# Mutating a minibinder against a NusG family protein

The target is a transcription termination/antitermination NusG family protein from Erwiniaceae, possibly just one domain of it.

Target sequence: LHCQIIRAEIPDVCEQRPLCWQVATHRRRKMGEILSLVGGAVKCWYLLYCKSGFKNTIRRLNELGVEVYQPTMVKVQLRTDCHSVRLKEKPLFNNYLFLSFDVNQLHTTTICQIPGAIGFVRFGSEPCVVSPDVISAIECAKAKALNNDDGSVDCINVHPALILKIQDIVKLRSSDERMAEFTKLLSFIRE

Starting binder: QSRYERVIRSLSRALRGARSSAEAERIFNSYAQLVVQRFPRDLDLAERVARRIGEDRRAWRAQ

Modelled complex:
């Protein structure tokens, strides 16, 4: 399968130009008006690219009422000084946070003004939306890797094929490779 | 069949299976996410789907 690569880019490049900014602003306003028609809050998951050391960024996000999720993965680390093995958790995607909020009540531009918040991952001009199934699949893949199913993660309603795809992503060594494959998965699900 | 008709038929089927207000609201939010994710370049379709979601939500609450 060969498709045009959708790269994670610094957001709003198009919006930095006057004509592109005007078109993007109009479309964003229209979508906000349309979403108000659904008669309730619409919380979605989005991906934010952040500078390293983003604990203060997370604090500011929580103060705005944004739910923040940073998935981790388990790596086996051989200690060279004592011939032992330990399990260590590392971020699955370096410099990325999953955010849940209602874009009609809190604009992405407000979030991007937070120190350390660089921008949202986008497919074209639209912020990438991560379905709740994908969030659950990430947690299920981690639970299976730890062989630690204490019932805190509901895996019954998550499609096994999605879990398997996440497991394949976790096997990639580089965080950049993991994010590239993850965005391909999100693009495929969007179709 | 049009994309609108397919989406609305799917919403109606899902709502017939809903057994509680919590299930119905989860379904409505799921279809609202569809508007954001699947129709950002077709604003007319997005508006039609969003409007129908709002109408169905109000009707469901009035039961």
């Amino acid at each position: 399968l060969h498709c045009q690569i959708i790269r994670a880019e610094i957001p709003d490049v198009c919006e930095q130009r006057p004509l592109c900014w005007q078109v993007a602003t109009h479309r964003r306003r229209k979508m906000g008006e349309i979403l108000s028609l659904v008669g309730g809050a619409v919380k979605c998951w989005y991906l934010l690219y952040c500078k390293s050391g983003f604990k203060n960024t997370i604090r500011r996000l929580n103060e705005l009422g944004v739910e923040v999720y940073q998935p981790t993965m388990v790596k086996v680390q051989l200690r060279t000084d004592c011939h032992s093995v330990r399990l260590k958790e590392k971020p699955l995607f370096n410099n990325y946070l999953f955010l849940s909020f209602d874009v009609n009540q809190l604009h992405t531009t407000t979030i991007c003004q937070i120190p350390g918040a660089i921008g949202f991952v986008r497919f074209g001009s639209e912020p990438c939306v991560v379905s709740p199934d994908v969030i659950s699949a990430i947690e299920c893949a981690k639970a299976k890797a730890l062989n630690n199913d204490d019932g805190s993660v509901d895996c019954i309603n998550v499609h096994p094929a999605l879990i398997l795809k996440i497991q394949d992503i976790v096997k990639l060594r580089s965080s950049d490779e993991r994010m590239a494959e993850f965005t391909k998965l999100l693009s495929f699900i969007r179709e | 069949q049009s994309r609108y008709e397919r989406v609305i038929r799917s919403l109606s089927r899902a709502l017939r299976g809903a057994r509680s207000s919590a299930e119905a609201e989860r379904i409505f939010n799921s279809y609202a996410q569809l508007v954001v994710q699947r129709f950002p370049r077709d604003l007319d379709l997005a508006e039609r789907v969003a409007r129908r979601i709002g109408e169905d939500r109000r009707a469901w609450r009035a039961q």

All structures and binding effects here are computed predictions rather than observations.

## Val35→Ala, Ala50→Phe and Gly54→Leu

Val35, in the binder's second helix, packs against target Leu35. In its third helix, Ala50 meets target Ile34 and Leu37, while Gly54 grazes Leu37 and Val38.

These mutations render the binder far less sticky in the prediction, so the starting design remains the parent. No reliable pose emerges. Bulk at 50 and 54 may crowd the target's helix, though trimming Val35 could also cost packing.

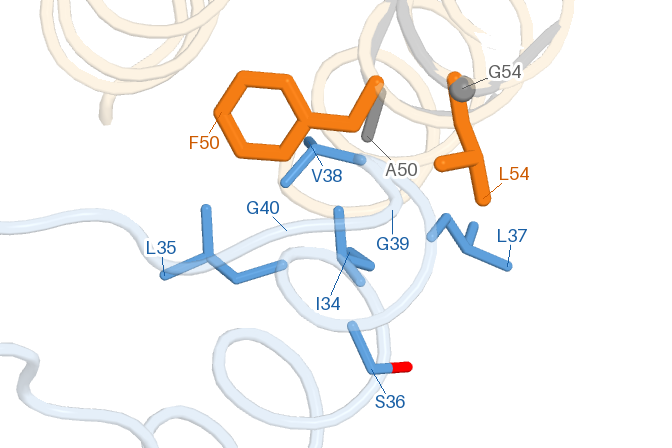
Ala50→Phe and Gly54→Leu, overlaid on the parent's pose near target Ile34, Leu37 and Val38, with old side chains gray, new ones orange and target residues blue. Here and below, any dashes link polar atoms that lie close in one sampled model; some don't hold up in repeat predictions, and the text doesn't count them.

## Arg51→Lys and Ile53→Val

These third-helix residues rest on target Leu37 and Val38, respectively.

Of parent and mutant, the better predicted binder is the parent, which stays. The mutations are conservative, yet the mutant finds no dependable placement, leaving no contacts to explain the loss.

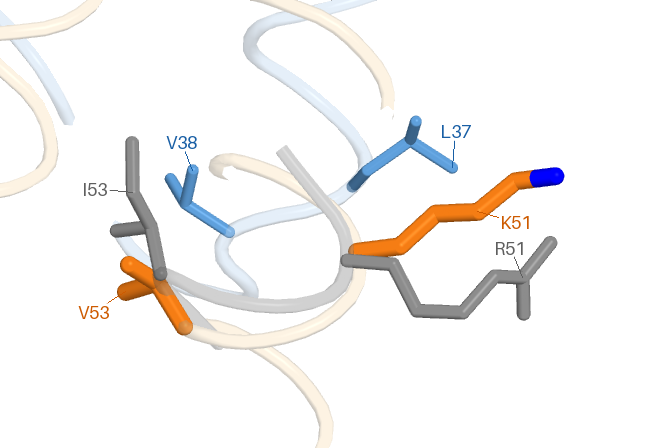
Ile53→Val and Arg51→Lys beside target Leu37 and Val38.

## Ala46→Gly and Ile53→Phe

Binder Ala46 lies against target Ile34, and binder Ile53 against target Val38.

What this pair produces is weaker predicted binding, and it is dropped. The docking is uncertain. Glycine may loosen the helix, or the aromatic ring may fit poorly against Val38.

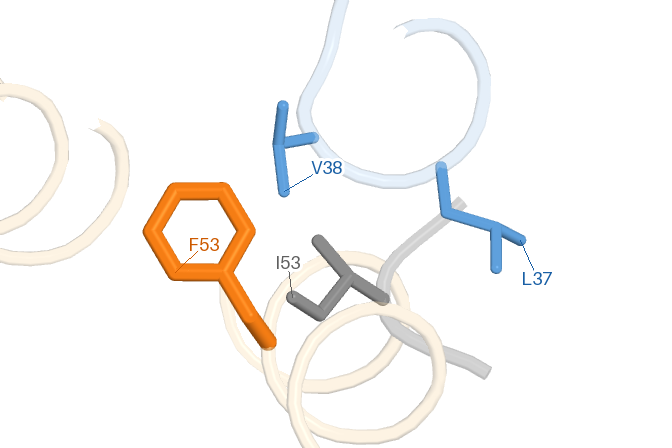
Ile53→Phe near target Leu37 and Val38.

## Gln37→Met and Leu43→Glu

Gln37, in the second helix, only brushes target Val129 and Arg190. Leu43, in the third, packs on target Lys30 and Ile34.

Relative to the parent, the mutant is expected to bind better, and it becomes the new parent. Met37 packs on Val129, while Glu43 makes little contact with Lys30 or Ile34. The added packing may help, as may an acid near the target's basic Arg27 and Lys30.

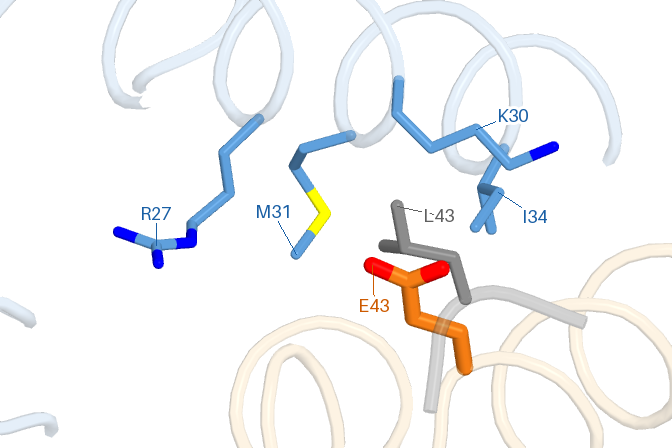
Leu43→Glu among target Arg27, Lys30, Met31 and Ile34.

## Gln33→Ile, Phe39→Lys and Arg41→Ile

All three lie in the binder's second helix. Gln33 hydrogen-bonds to the backbone of target Lys43 and touches Cys44 and Pro132. Phe39 covers target Arg27, Lys30, Met31 and Ile34, and Arg41 sits near the like-charged target Arg190.

The changes make the modelled binder less sticky and are discarded. The pose shifts, taking Lys39 to Arg190 and Ile41 to Ile34. Ile33 keeps its packing, but its side chain cannot hydrogen-bond. Losing that bond and the Phe39 ring plausibly removes anchors that orient the helix.

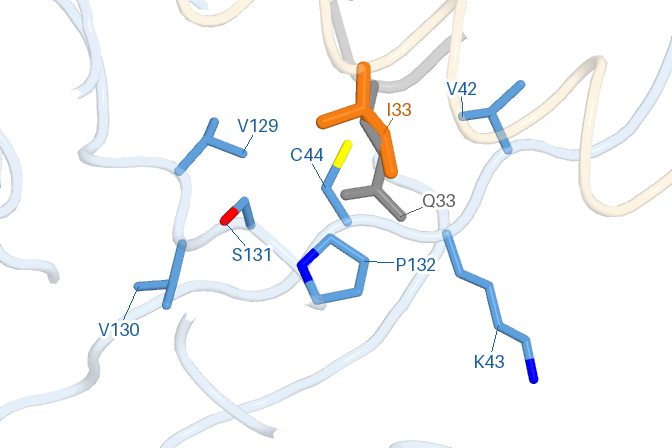
Gln33→Ile near target Lys43, Cys44 and Pro132.

## Asn29→Leu and Gln33→Asp

Both binder amides hydrogen-bond to the backbone of target Lys43.

Between the two designs, the prediction strongly favors the parent, which is retained. The mutant has no well-defined pose. Leucine offers no polar group, and aspartate is shorter than glutamine and normally cannot donate a hydrogen bond, so both links may be lost.

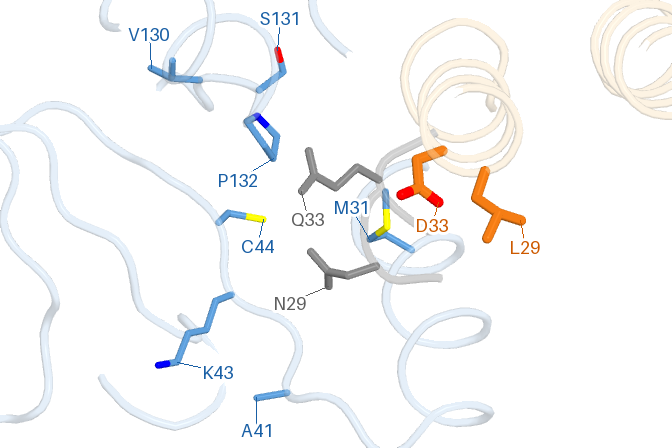
Gln33→Asp and Asn29→Leu near target Lys43, Cys44 and Pro132.

## Phe39→Ser and Arg57→Tyr

Binder Phe39 lies over the target helix around Met31. Arg57, in the binder's third helix, hydrogen-bonds to the backbone of target Val38 and touches Gly39.

The computed result is much weaker binding, so the parent stands. No convincing complex forms. Serine lacks the ring's broad nonpolar surface, and tyrosine may be unable to reach the backbone as flexible arginine does.

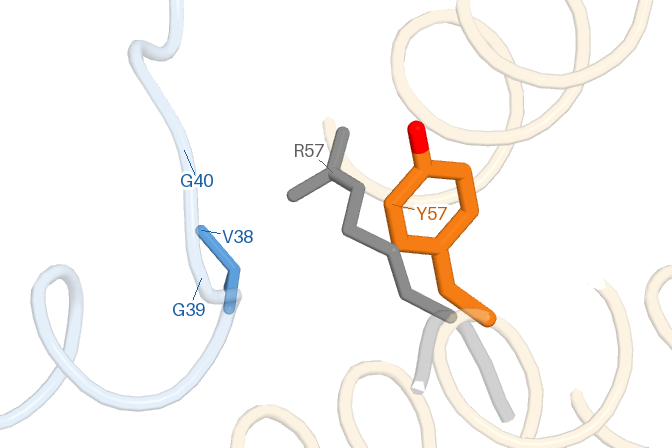
Arg57→Tyr, overlaid on the parent's pose beside target Val38, Gly39 and Gly40.

## Arg41→Asp and Ile53→Leu

Binder Arg41 faces the positive charge of target Arg190, and binder Ile53 contacts target Val38.

Compared with the parent, this mutant is predicted to bind worse and is set aside. Asp41 forms a salt bridge with Arg190 and Leu53 still meets Val38, but binder Asn29 loses its backbone hydrogen bond. The contacts give no clear cause, although the target's acidic Glu191 could oppose an aspartate here.

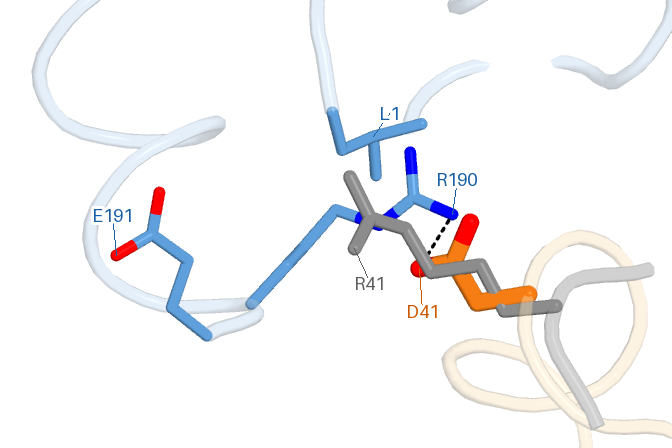
Arg41→Asp near target Arg190 and Glu191.

## Pro40→Phe and Ile53→Val

Pro40, in the binder's second helix, touches target Glu126, while Ile53 sits on target Val38.

In the model, these mutations make the binder far stickier, and both are carried forward. Phe40 reaches target Trp21, Arg27, Met31, Glu126 and Pro127, and Val53 keeps the Val38 contact. Binder Arg41 and Glu43 gain salt bridges to target Glu126 and Arg27, respectively, although Asn29 loses its hydrogen bond.

The ring probably fills space that proline leaves empty. Ile53→Val also appeared in a losing mutant, which points toward Phe40 without isolating its effect.

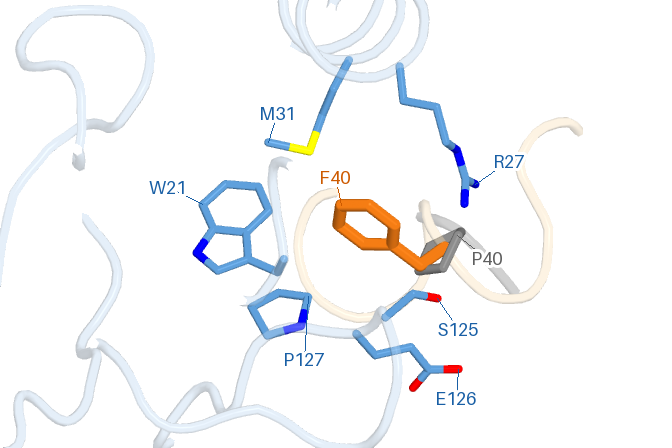
Pro40→Phe among target Trp21, Arg27, Met31, Glu126 and Pro127.

## Ala32→Val and Phe39→Val

In the binder's second helix, Ala32 contacts target Val38 and Val42, and Phe39 contacts Lys30, Met31 and Ile34.

The parent is by far the better predicted binder and is kept. Val32 retains its partners, but Val39 no longer reaches Lys30. Binder Phe40 loses Pro127, and Arg41 loses salt bridges to Glu126 and Glu191. Despite new contacts elsewhere, shrinking 39 or enlarging 32 seems to unseat this part of the helix.

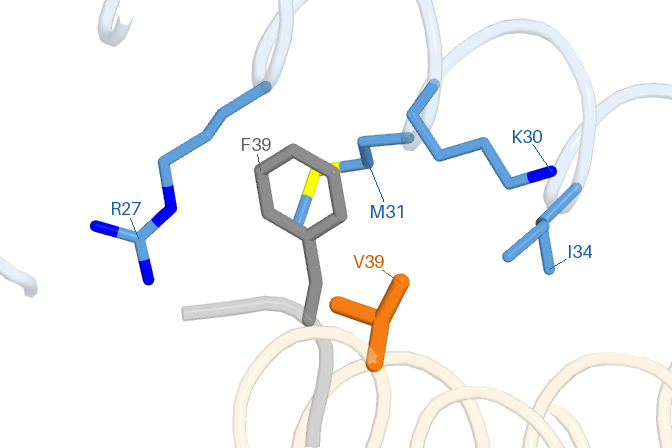
Phe39→Val against target Arg27, Lys30, Met31 and Ile34.

## Gln33→Met, Phe40→Leu and Glu47→Ala

Binder Gln33 bonds to the backbone of target Lys43, Phe40 sits between target Met31 and Pro127, and third-helix Glu47 rests on target Ile34.

This combination yields much weaker predicted binding and is not kept. Met33 packs without the hydrogen bond, Leu40 retains only Arg27 and Glu126, and Ala47 still meets Ile34. The salt bridges to Glu126 and Arg27 disappear, though binder Asn29 regains its bond. The losses at 33 and 40 are the likelier causes.

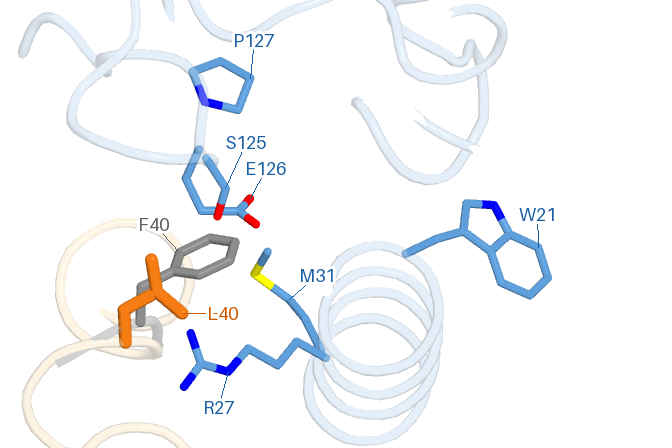
Phe40→Leu near target Trp21, Arg27, Met31, Glu126 and Pro127.

## Arg41→Ile and Ala50→Leu

Binder Arg41 pairs with target Glu126 and Glu191, despite nearby Arg190. Binder Ala50 lies against target Ile34 and Leu37.

Relative to the parent, the mutant is expected to bind far worse, and it is dropped. Its placement is unresolved. Isoleucine cannot form salt bridges, and leucine at 50, like phenylalanine earlier, may be too large.

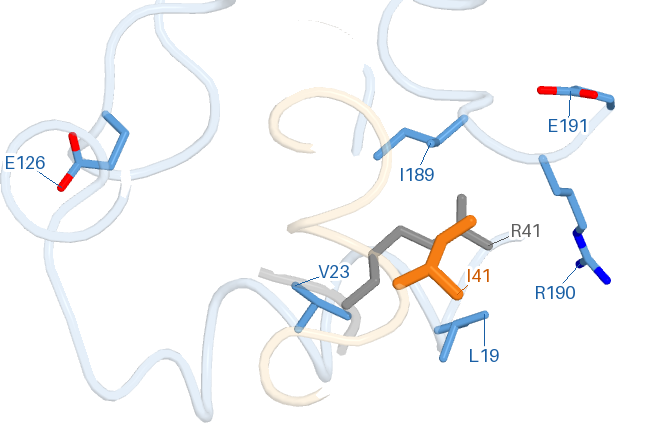
Arg41→Ile near target Glu126, Arg190 and Glu191.

## Met37→Gln, Arg38→Leu and Glu47→Ala

In the binder's second helix, Met37 packs on target Val129 and Arg38 hydrogen-bonds to the backbone of target Arg190. Binder Glu47 touches target Ile34.

These mutations render the binder stickier in the prediction, making this the new parent. Gln37 and Ala47 keep the same partners, so methionine at 37 appears dispensable. Leu38 has no lasting target contact, and Phe40 and Arg41 lose Arg27 and Glu191, respectively. The contacts do not explain the gain, though removing a positive charge near Arg190 might help.

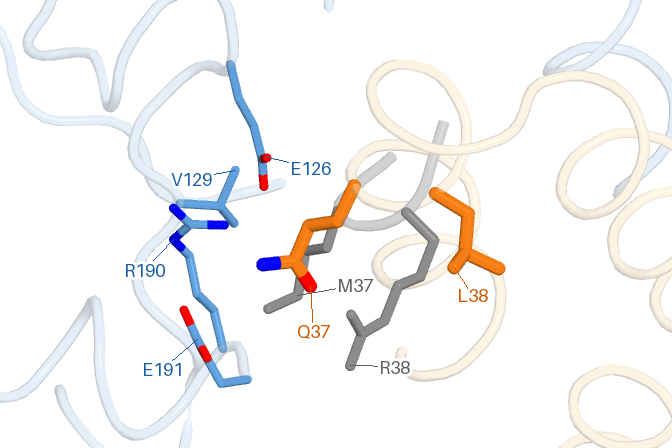
Met37→Gln and Arg38→Leu near target Glu126, Val129, Arg190 and Glu191.

## Ala46→Val and Arg57→Met

Binder Ala46 now just grazes target Ile34, while Arg57 holds the backbone of target Val38.

Of the two designs, the parent has much stronger predicted binding and stays. The mutant cannot be placed reliably. Methionine's side chain cannot donate arginine's hydrogen bond, and branched valine suits a helix less well than alanine.

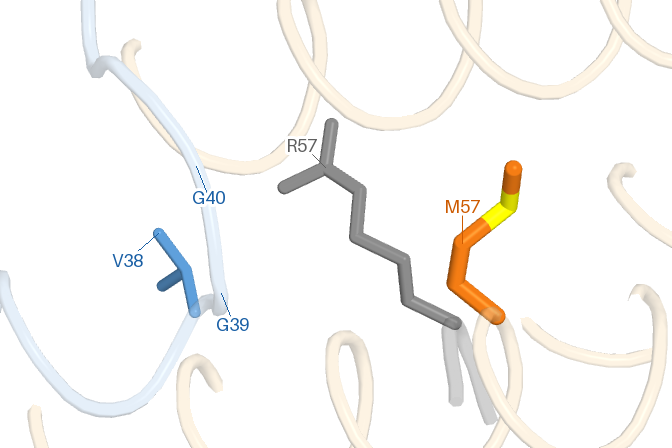
Arg57→Met, overlaid on the parent's pose beside target Val38, Gly39 and Gly40.

## Arg41→His and Ala46→Phe

Binder Arg41 forms a salt bridge with target Glu126, and binder Ala46 sits at the edge of target Ile34.

What these mutations produce is far weaker computed binding, leaving the parent in place. The binder shifts: His41 hydrogen-bonds to target Asp133, and Phe46 packs on target Met31, Ile34 and Leu35. Binder Phe39 and Ala47 lose Ile34, and Phe40 loses Met31, suggesting that the new ring competes for surface already in use.

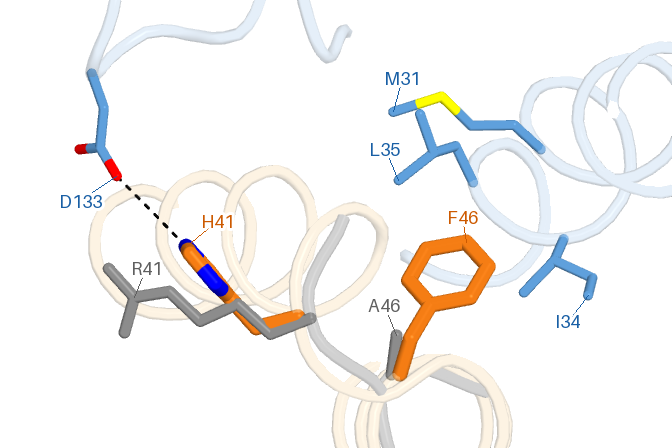
Arg41→His and Ala46→Phe near target Met31, Ile34, Leu35 and Asp133, with the parent overlaid on the mutant's pose.

## What the target wants from a binder

The best design is the Met37→Gln, Arg38→Leu and Glu47→Ala mutant. It differs from the start by Arg38→Leu, Pro40→Phe, Leu43→Glu, Glu47→Ala and Ile53→Val, and is predicted to bind far better, with a well-defined interface.

Final binder: QSRYERVIRSLSRALRGARSSAEAERIFNSYAQLVVQLFFRDEDLAARVARRVGEDRRAWRAQ

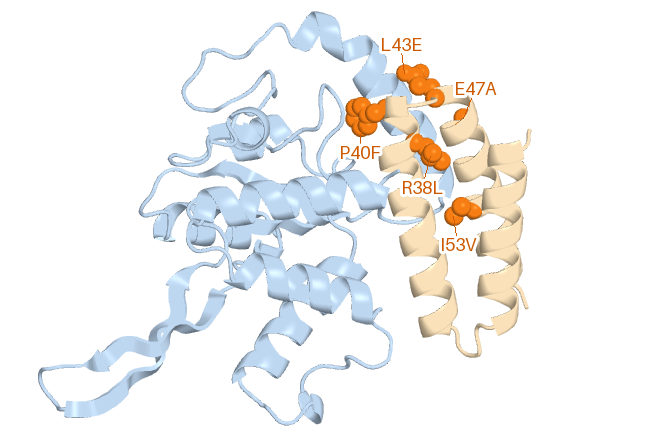
The final complex, with the target pale blue, the binder pale orange and side chains that differ from the start as orange spheres.

Since every mutant combines changes, preferences at single positions are inferences. The predictions favor compact nonpolar side chains at binder positions 32, 35, 36, 47, 50 and 53, against the target helix bearing Ile34, Leu35, Leu37 and Val38. They favor aromatic rings at 39 and 40, covering target Met31 and reaching Ile34 and Pro127.

Around this core, they favor binder Gln33 and Arg57 for hydrogen bonds to the target backbone, and binder Arg41 and Glu43 for salt bridges with target Glu126 and Arg27. They disfavor enlarging Ala46 or Ala50, shrinking either phenylalanine, and replacing Gln33, Arg41 or Arg57, even when the replacement offers a new contact.